# Mutations in a minibinder designed against a NUDIX hydrolase

The target is a NUDIX hydrolase from the bacterial candidate phyla.

Target sequence: MTSPYTVGAFGIVLNEKKQVLLVLRNDIPFRNLPGGQLEDKESPRDAVIREVKEETGLQVKIDRLVGVYAKNDKNDVVFLFTCSVISGELTLNAEAKDFCWSDFDTLPSNLKQTHRVRLQDFFYASNDQLIMRVQDSSLTK

Starting binder sequence: MSLEELVEEIEKEQVKSAKNLKFKEMEEKKGGVRIKAKAKFYDEEGDYLLLIKFEREDEEKKIKNSLFIFLILDKENNPTLLDLKSKEKKLKN

Predicted starting complex, target first:
């Protein structure tokens, strides 16, 4: 027996200075990591690559899987990857009104809290760890 | 082997590291809800099978929900999602 779940994939996109790309969305007053839901028959890896291109204009490659995140109050699963920039230039669009490259120690205060935790997980874990965490989707701050 | 048979076998086996990948398993309790995560690797020729189980027990509602995520990891730890299954079970007392 099964229940429907939505599956998302998000990218920690790092530049050569190891700064992380954060997107200011048009629909909410928060920054977040680029990403979104998987399309039908799409792998999590391909979804991140597609979503980053759509939302930012950057072509990226996947470096590694960081973790798998579930929600305690939604049927939702998220795959989190680190990514490196291959090509492209940041391009504003209908989904994103601003971008920034942020150092980990100065993450902006308007970063969505669930994504802040994911970045903290990445920063403090070793590269040989797979994070498995449950988050509360009602955290809007 | 069916995915249901695989679930039964995986739940009987101890966690196994693969390609130096270690789990950081989390257990949290928030109000009357306890949440656990655990995972197991199986070492198959070429690729690795990873089962992740998220388990949620709600003491007030007396229910247990389990989400199973079935992945194949290639040699570079790239995941292919095989299946997602959930189960709900009533808890006694």
């Amino acid at each position: 027996m099964t229940s429907p779940y939505t599956v998302g994939a998000f990218g920690i996109v790092l530049n050569e200075k190891k700064q992380v790309l954060l997107v200011l969305r048009n629909d909410i007053p928060f920054r977040n990591l680029p990403g979104g839901q998987l399309e039908d028959k799409e792998s999590p890896r391909d979804a991140v690559i597609r979503e980053v291109k759509e939302e930012t204009g950057l072509q990226v490659k996947i470096d590694r899987l960081v973790g798998v995140y579930a929600k305690n109050d939604k049927n939702d699963v998220v795959f989190l990857f680190t990514c490196s920039v291959i090509s492209g230039e940041l391009t504003l669009n209908a989904e994103a009104k601003d971008f920034c490259w942020s150092d980990f120690d100065t993450l902006p205060s308007n970063l969505k809290q669930t994504h802040r935790v994911r970045l903290q997980d990445f920063f403090y874990a070793s590269n040989d760890q797979l994070i498995m965490r449950v988050q509360d989707s009602s955290l809007t701050k | 082997m069916s995915l249901e048979e695989l679930v039964e076998e995986i739940e009987k086996e101890q966690v196994k590291s693969a390609k130096n990948l270690k789990f950081k398993e989390m257990e949290e309790k928030k109000g009357g809800v306890r949440i656990k995560a655990k995972a197991k690797f199986y070492d198959e020729e070429g690729d690795y099978l990873l089962l992740i189980k998220f388990e949620r027990e709600d003491e007030e509602k007396k229910i247990k929900n389990s989400l199973f995520i079935f992945l194949i990891l290639d040699k570079e730890n790239n995941p292919t999602l095989l299946d997602l299954k959930s189960k709900e079970k009533k808890l006694k007392n």

All structures and outcomes are computed rather than measured, with each effect taken from a comparison of predicted interfaces.

## Lys85 to Ser

Mutating Lys85 to Ser, in the binder's sixth strand, gives a variant that ranks lower than the starting design. The lysine has no persistent contact with the target, and the variant cannot be placed on the target with confidence, so contacts do not explain the decline. The starting design is retained.

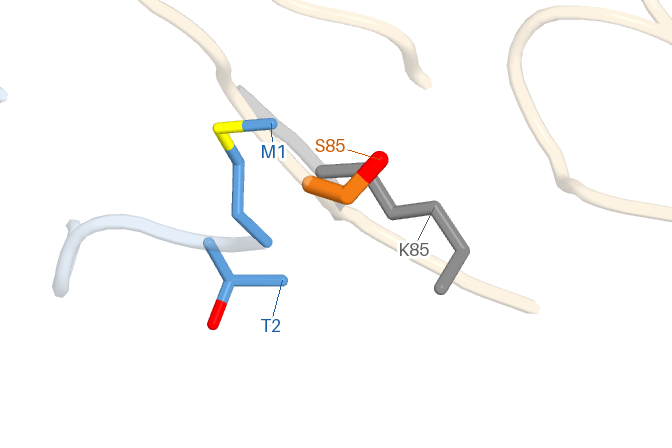
Lys85 to Ser is overlaid on the earlier pose near target Met1 and Thr2, with the old side chain gray, the new one orange and target residues blue. Dashes in these pictures mark polar contacts in a single prediction; the text counts only contacts that most of the models share.

## Leu84 to Val

Leu84 to Val, in the same strand, scores far above the starting design. Leucine only grazes target Tyr5, Val7 and Val77, whereas valine rests against Tyr5 and Val77. Valine is compact, β-branched and well suited to strands, which may help it fit this hydrophobic patch. Contacts also change elsewhere: binder Ile35 moves from target Val134 to Met132 and Arg133, and binder Lys30 loses its salt bridge to target Asp136. This variant becomes the best design so far.

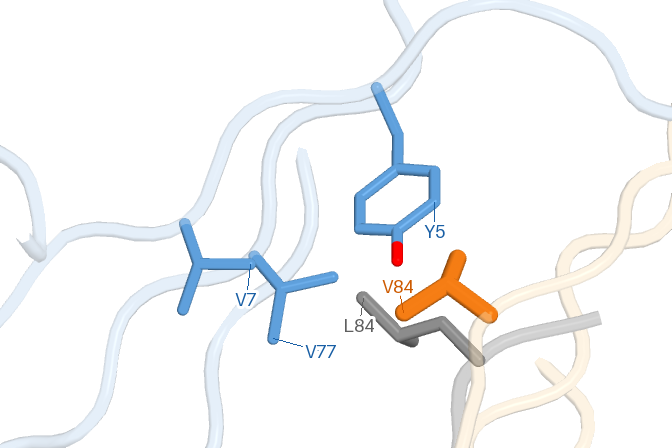
Leu84 to Val is shown with target Tyr5, Val7 and Val77.

## Asn77 to Phe

Asn77 to Phe, also in the sixth strand, is computed to be strongly unfavorable. Neither side chain does more than brush target Leu65, but the pose shifts. Binder Lys22 loses its salt bridge to target Asp128, and binder Lys24 its backbone hydrogen bond to target Leu130. The rigid ring may indirectly disturb the pairing of the binder's first strand with the target. Asn77 stays.

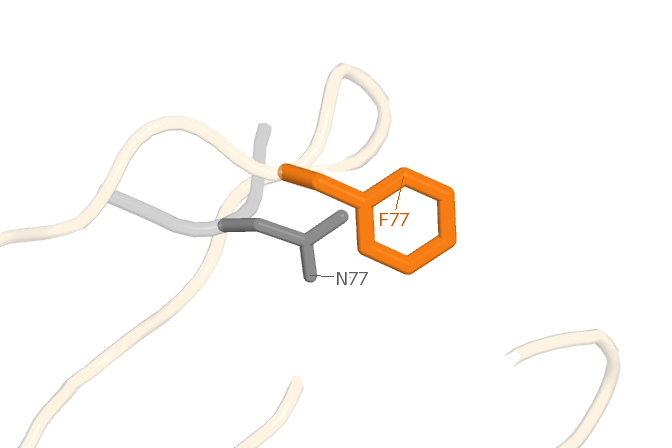
Asn77 to Phe is shown with no target residue close enough to draw.

## Ile35 to Phe

With Ile35 mutated to Phe in the third strand, the binder ranks far lower than the best design so far. Isoleucine lies against target Met132 and Arg133, while phenylalanine meets Asn72 and Val134 instead. Binder Arg56 loses contact with target Val134, as does binder Val84 with target Val77. The bulky ring seems to disrupt more packing than it supplies, and the mutation is dropped.

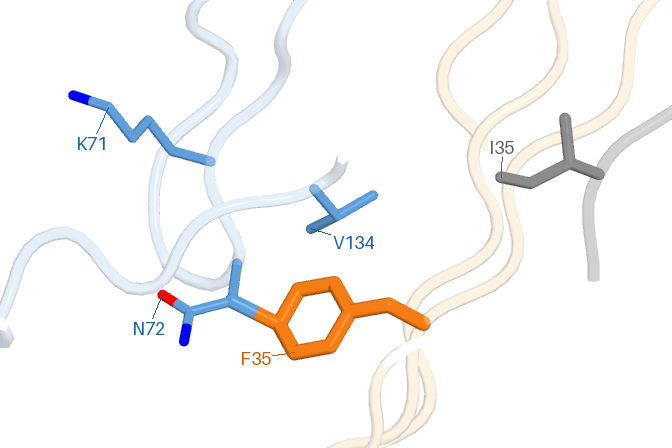
Ile35 to Phe appears with target Lys71, Asn72 and Val134, the old binder overlaid on the new pose.

## Ile35 to Lys

With Ile35 mutated to Lys, the binder ranks higher than the best design so far. In place of isoleucine's contacts with target Met132 and Arg133, lysine lies along Val134 and forms a salt bridge with Asp136. A hydrocarbon stem ending in a positive charge plausibly suits these neighboring nonpolar and acidic residues. Lys35 is carried forward together with Val84.

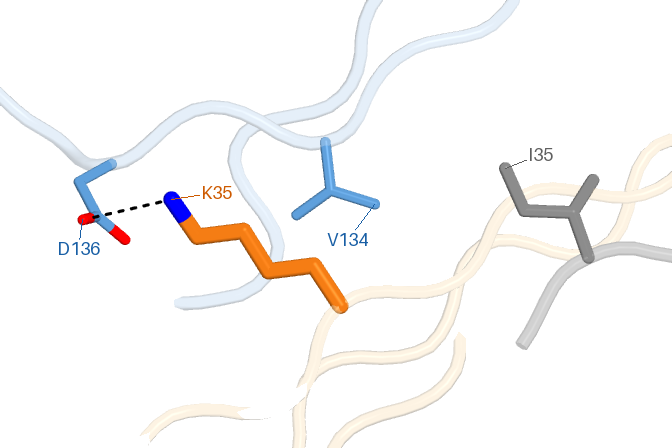
Ile35 to Lys appears with target Val134 and Asp136, the old binder overlaid on the new pose.

## Leu73 to Tyr

In the fifth strand, Leu73 to Tyr scores far below the best design so far. Both side chains make only marginal contact with target Leu65 and Leu130. Nearby, however, binder Pro79 comes away from target Pro44, Phe79 and Phe81, suggesting that the larger tyrosine unseats an adjacent hydrophobic cluster. Leu73 is kept.

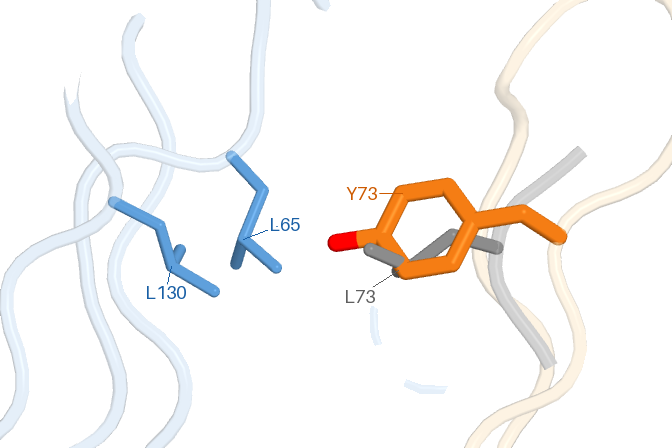
Leu73 to Tyr is shown beside target Leu65 and Leu130.

## Asn77 to Met

Asn77 to Met ranks about level with the best design so far. Like asparagine, methionine only skims target Leu65. Its flexibility may explain why it is tolerated where phenylalanine is not, but it brings no gain and is not adopted.

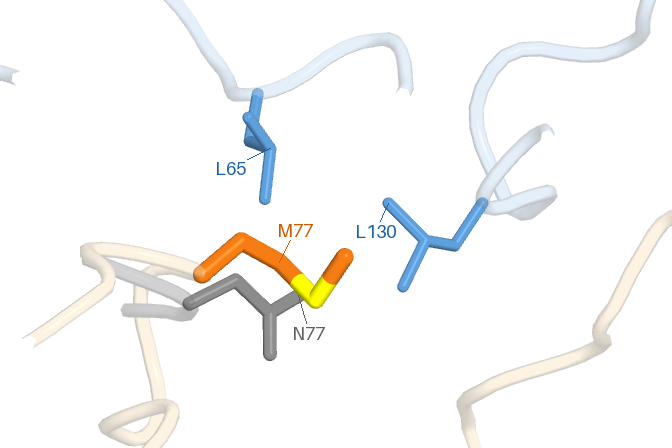
Asn77 to Met is shown beside target Leu65 and Leu130.

## Leu81 to Gln

The sixth-strand mutation Leu81 to Gln is computed to be highly unfavorable. Leucine sits against target Val7, whereas glutamine finds no lasting partner. A polar amide is probably a poor match for this nonpolar surface, and a new contact between binder Leu82 and target Phe79 does not compensate. Leu81 remains.

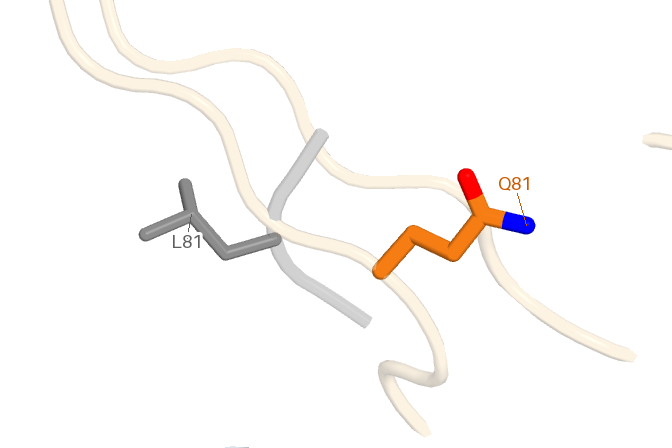
Leu81 to Gln is shown with the old binder overlaid on the new pose and no target residue near enough to draw.

## Phe68 to Lys

Changing Phe68 to Lys in the fifth strand leaves the ranking essentially unchanged. Neither residue engages the target consistently, which may be why such different chemistry is tolerated. Binder Lys22 and Lys24 lose contact with target Gln129 at no evident cost. The mutation is not retained.

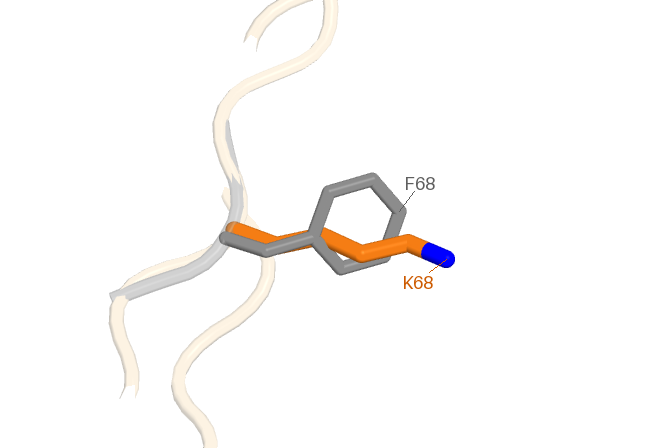
Phe68 to Lys is shown with no target residue in drawing range.

## Phe54 to Leu

The variant carrying Phe54 to Leu, in the fourth strand, ranks much lower than the best design so far. The ring spans target Val68, Ala70, Met132, Arg133 and Val134. Leucine preserves the backbone hydrogen bond to target Asn72 but no longer reaches Val68 or Arg133. This broad patch appears to need size and shape as well as hydrophobicity, and Phe54 stays.

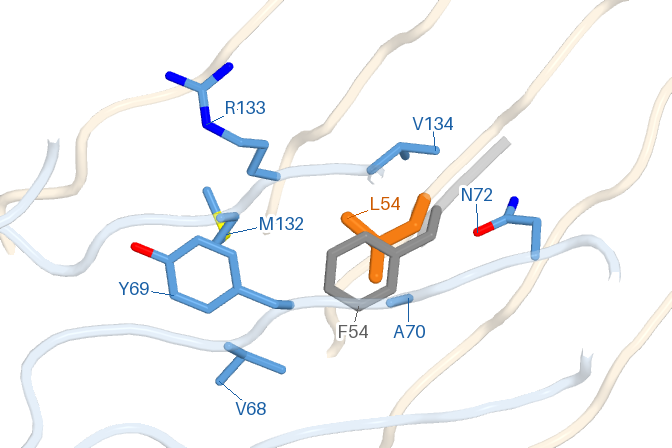
Phe54 to Leu is shown among target Val68, Ala70, Asn72, Met132, Arg133 and Val134.

## Leu81 to Ala

Leu81 to Ala scores far below the best design so far and is discarded. The contact with target Val7 disappears, although binder Leu82 now meets target Val7 and Phe79. Taken with the glutamine variant, this suggests that position 81 needs both nonpolar character and sufficient reach.

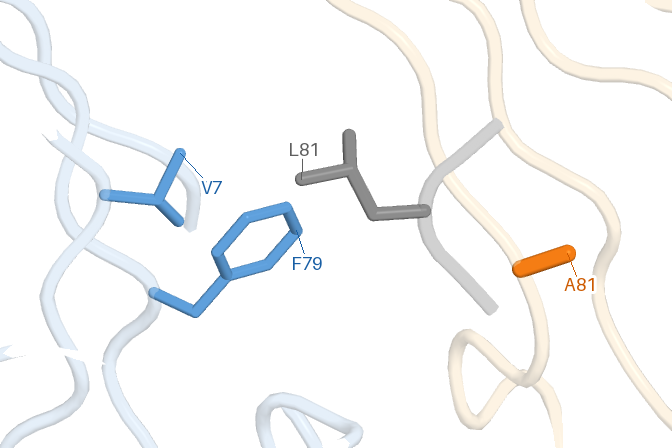
Leu81 to Ala is shown with target Val7 and Phe79.

## Arg56 to Ser

In the fourth strand, Arg56 to Ser is computed to be unfavorable. Arginine lies against target Asn72 and Val134 and forms a salt bridge with Asp136, while serine keeps only the Asn72 contact. The loss of length, charge or both is the likely cost, and Arg56 is retained.

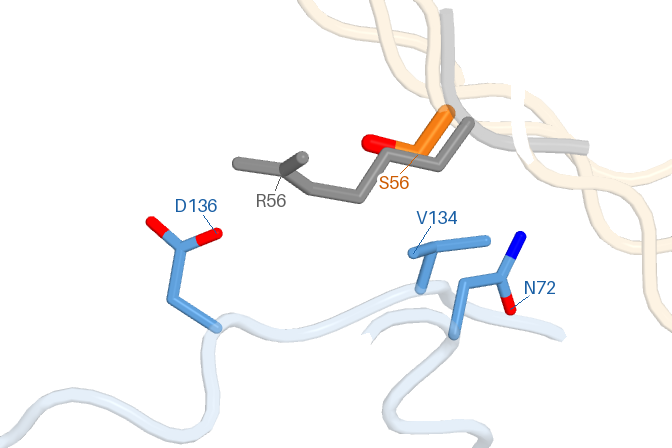
Arg56 to Ser is shown with target Asn72, Val134 and Asp136.

## Leu71 to Ser

Mutation of Leu71 to Ser, in the fifth strand, puts the variant far below the best design so far. Leucine presses against target Phe79, whereas the small, polar serine holds no stable contact. Leaving that aromatic surface less covered probably accounts for the drop, though binder Lys24 also parts from target Ile131. Leu71 is kept.

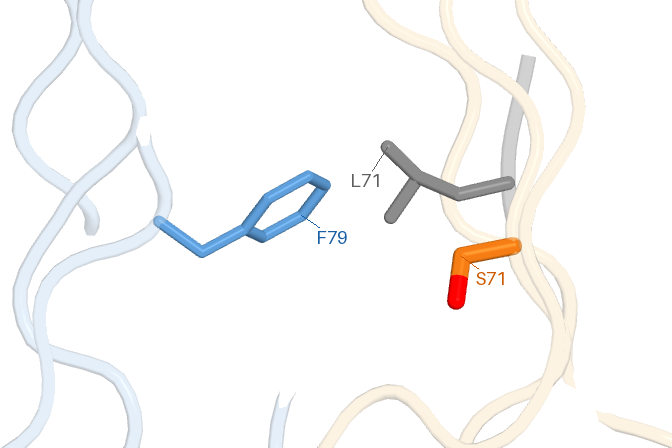
Leu71 to Ser is shown next to target Phe79.

## Glu25 to Leu

Glu25 to Leu, in the loop after the first strand, is computed to be roughly neutral. Leucine turns a glancing contact with target Met132 into close packing, and binder Met26 and Leu50 also engage that residue. Binder Met26 loses target Val134, however, so gains and losses may cancel. The mutation is not carried forward.

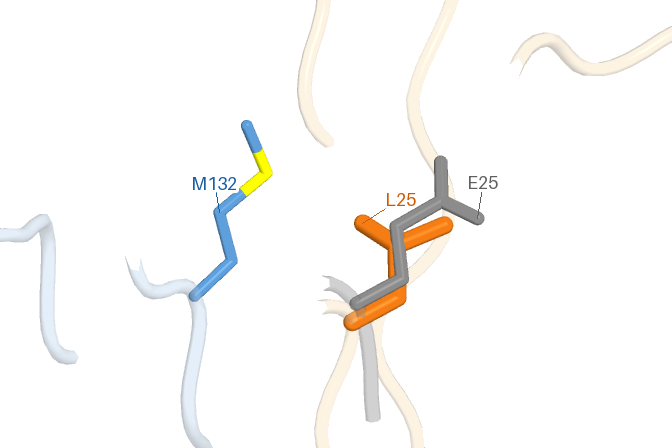
Glu25 to Leu is shown next to target Met132.

## Glu88 to Lys

The sixth-strand charge reversal Glu88 to Lys scores on a par with the best design so far. Neither side chain has a regular partner on the target. Contacts shift elsewhere, including a new salt bridge from binder Glu28 to target Arg133, without net benefit. Glu88 stays.

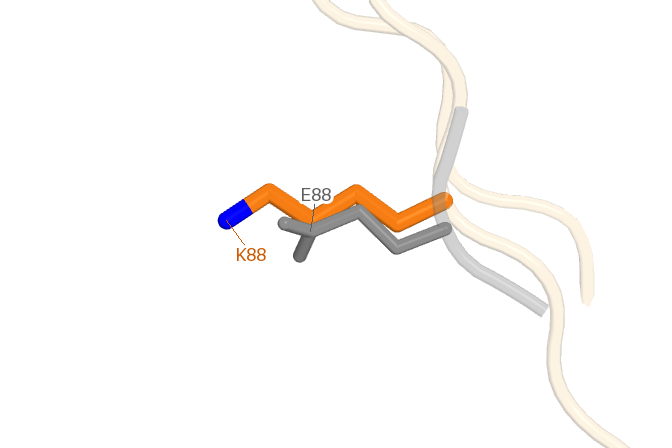
Glu88 to Lys is shown with no target residue close enough to include.

## Arg56 to Val

Arg56 to Val ranks lower than the best design so far. Valine still touches target Asn72 but gives up Val134 and the Asp136 salt bridge, and binder Phe54 loses its backbone hydrogen bond to target Asn72. A preference for strands apparently cannot replace arginine's reach and charge. The variant is set aside.

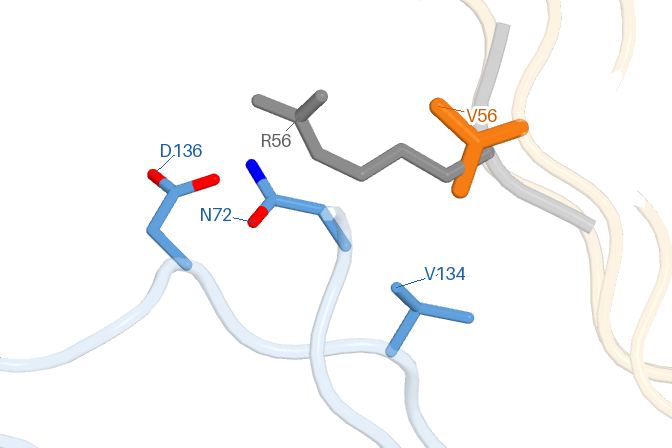
Arg56 to Val is shown with target Asn72, Val134 and Asp136.

## Arg56 to Tyr

The Arg56 to Tyr variant scores below the best design so far. Despite its size, tyrosine keeps only target Asn72 among arginine's partners. Serine, valine and tyrosine all forfeit target Val134 and Asp136, which points to a need for a long, flexible, positive side chain. Arg56 remains.

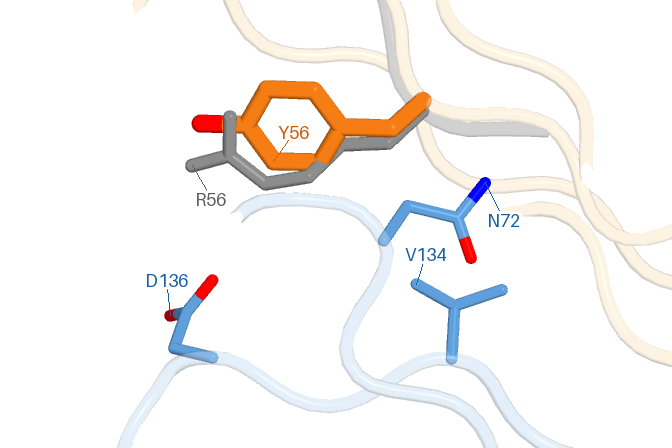
Arg56 to Tyr is shown with target Asn72, Val134 and Asp136.

## Glu55 to Ser

Glu55 to Ser, in the fourth strand, makes no appreciable difference to the ranking and is not adopted. Both residues merely graze target Asn72 and Val134. Side chains alternate between the faces of a strand, so this one, between binder Phe54 and Arg56, probably points away from the target.

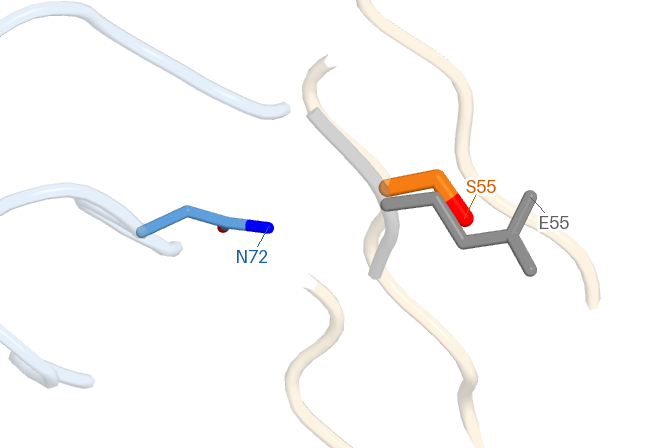
Glu55 to Ser is shown near target Asn72.

## Lys35 to Asn

Lys35 to Asn is computed to be unfavorable relative to the best design so far. The shorter, neutral asparagine maintains contact with target Val134 but loses the salt bridge to Asp136. This supports the inference that charge pairing contributes to lysine's advantage, and Lys35 is kept.

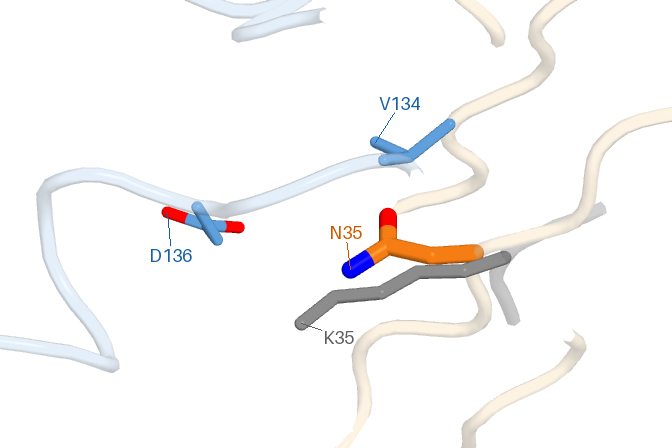
Lys35 to Asn is shown with target Val134 and Asp136.

## The design with Leu84 to Val and Ile35 to Lys

The best design overall carries Leu84 to Val and Ile35 to Lys. It ranks far higher than the starting design, and its interface is predicted with confidence.

Final binder sequence: MSLEELVEEIEKEQVKSAKNLKFKEMEEKKGGVRKKAKAKFYDEEGDYLLLIKFEREDEEKKIKNSLFIFLILDKENNPTLLDVKSKEKKLKN

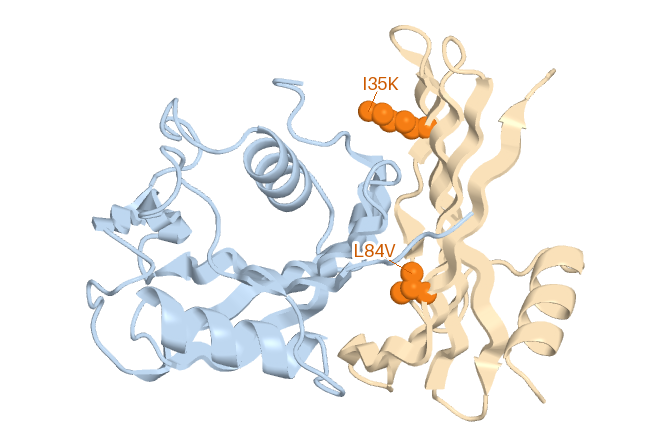
The final complex is shown with the target pale blue, the binder pale orange and the side chains from Leu84 to Val and Ile35 to Lys as orange spheres.

## What the predictions favor against this target

The predictions favor a binder that pairs a strand with the target and covers the adjacent hydrophobic surface. Binder Lys22 and Lys24 supply the pairing through backbone hydrogen bonds to target Asp128, Leu130 and Met132. The covering side chains need to match their sites: a broad aromatic ring at binder position 54 over target Val68, Ala70 and Met132 through Val134, leucine at 71 against target Phe79, leucine at 81 against target Val7, and a compact valine at 84 beside target Tyr5. Long, positive side chains are preferred at binder positions 35 and 56, where they can lie along target Val134 and pair with Asp136.

Binder positions 25, 55, 68 and 88 tolerate the mutations tried, as does position 77 with methionine, but offer no computed gain. The changes to avoid are smaller or more polar residues at 54, 71 and 81, removal of the positive charge at 35 or 56, and new aromatic rings at 35, 73 or 77, each of which is predicted to disturb contacts beyond its own site.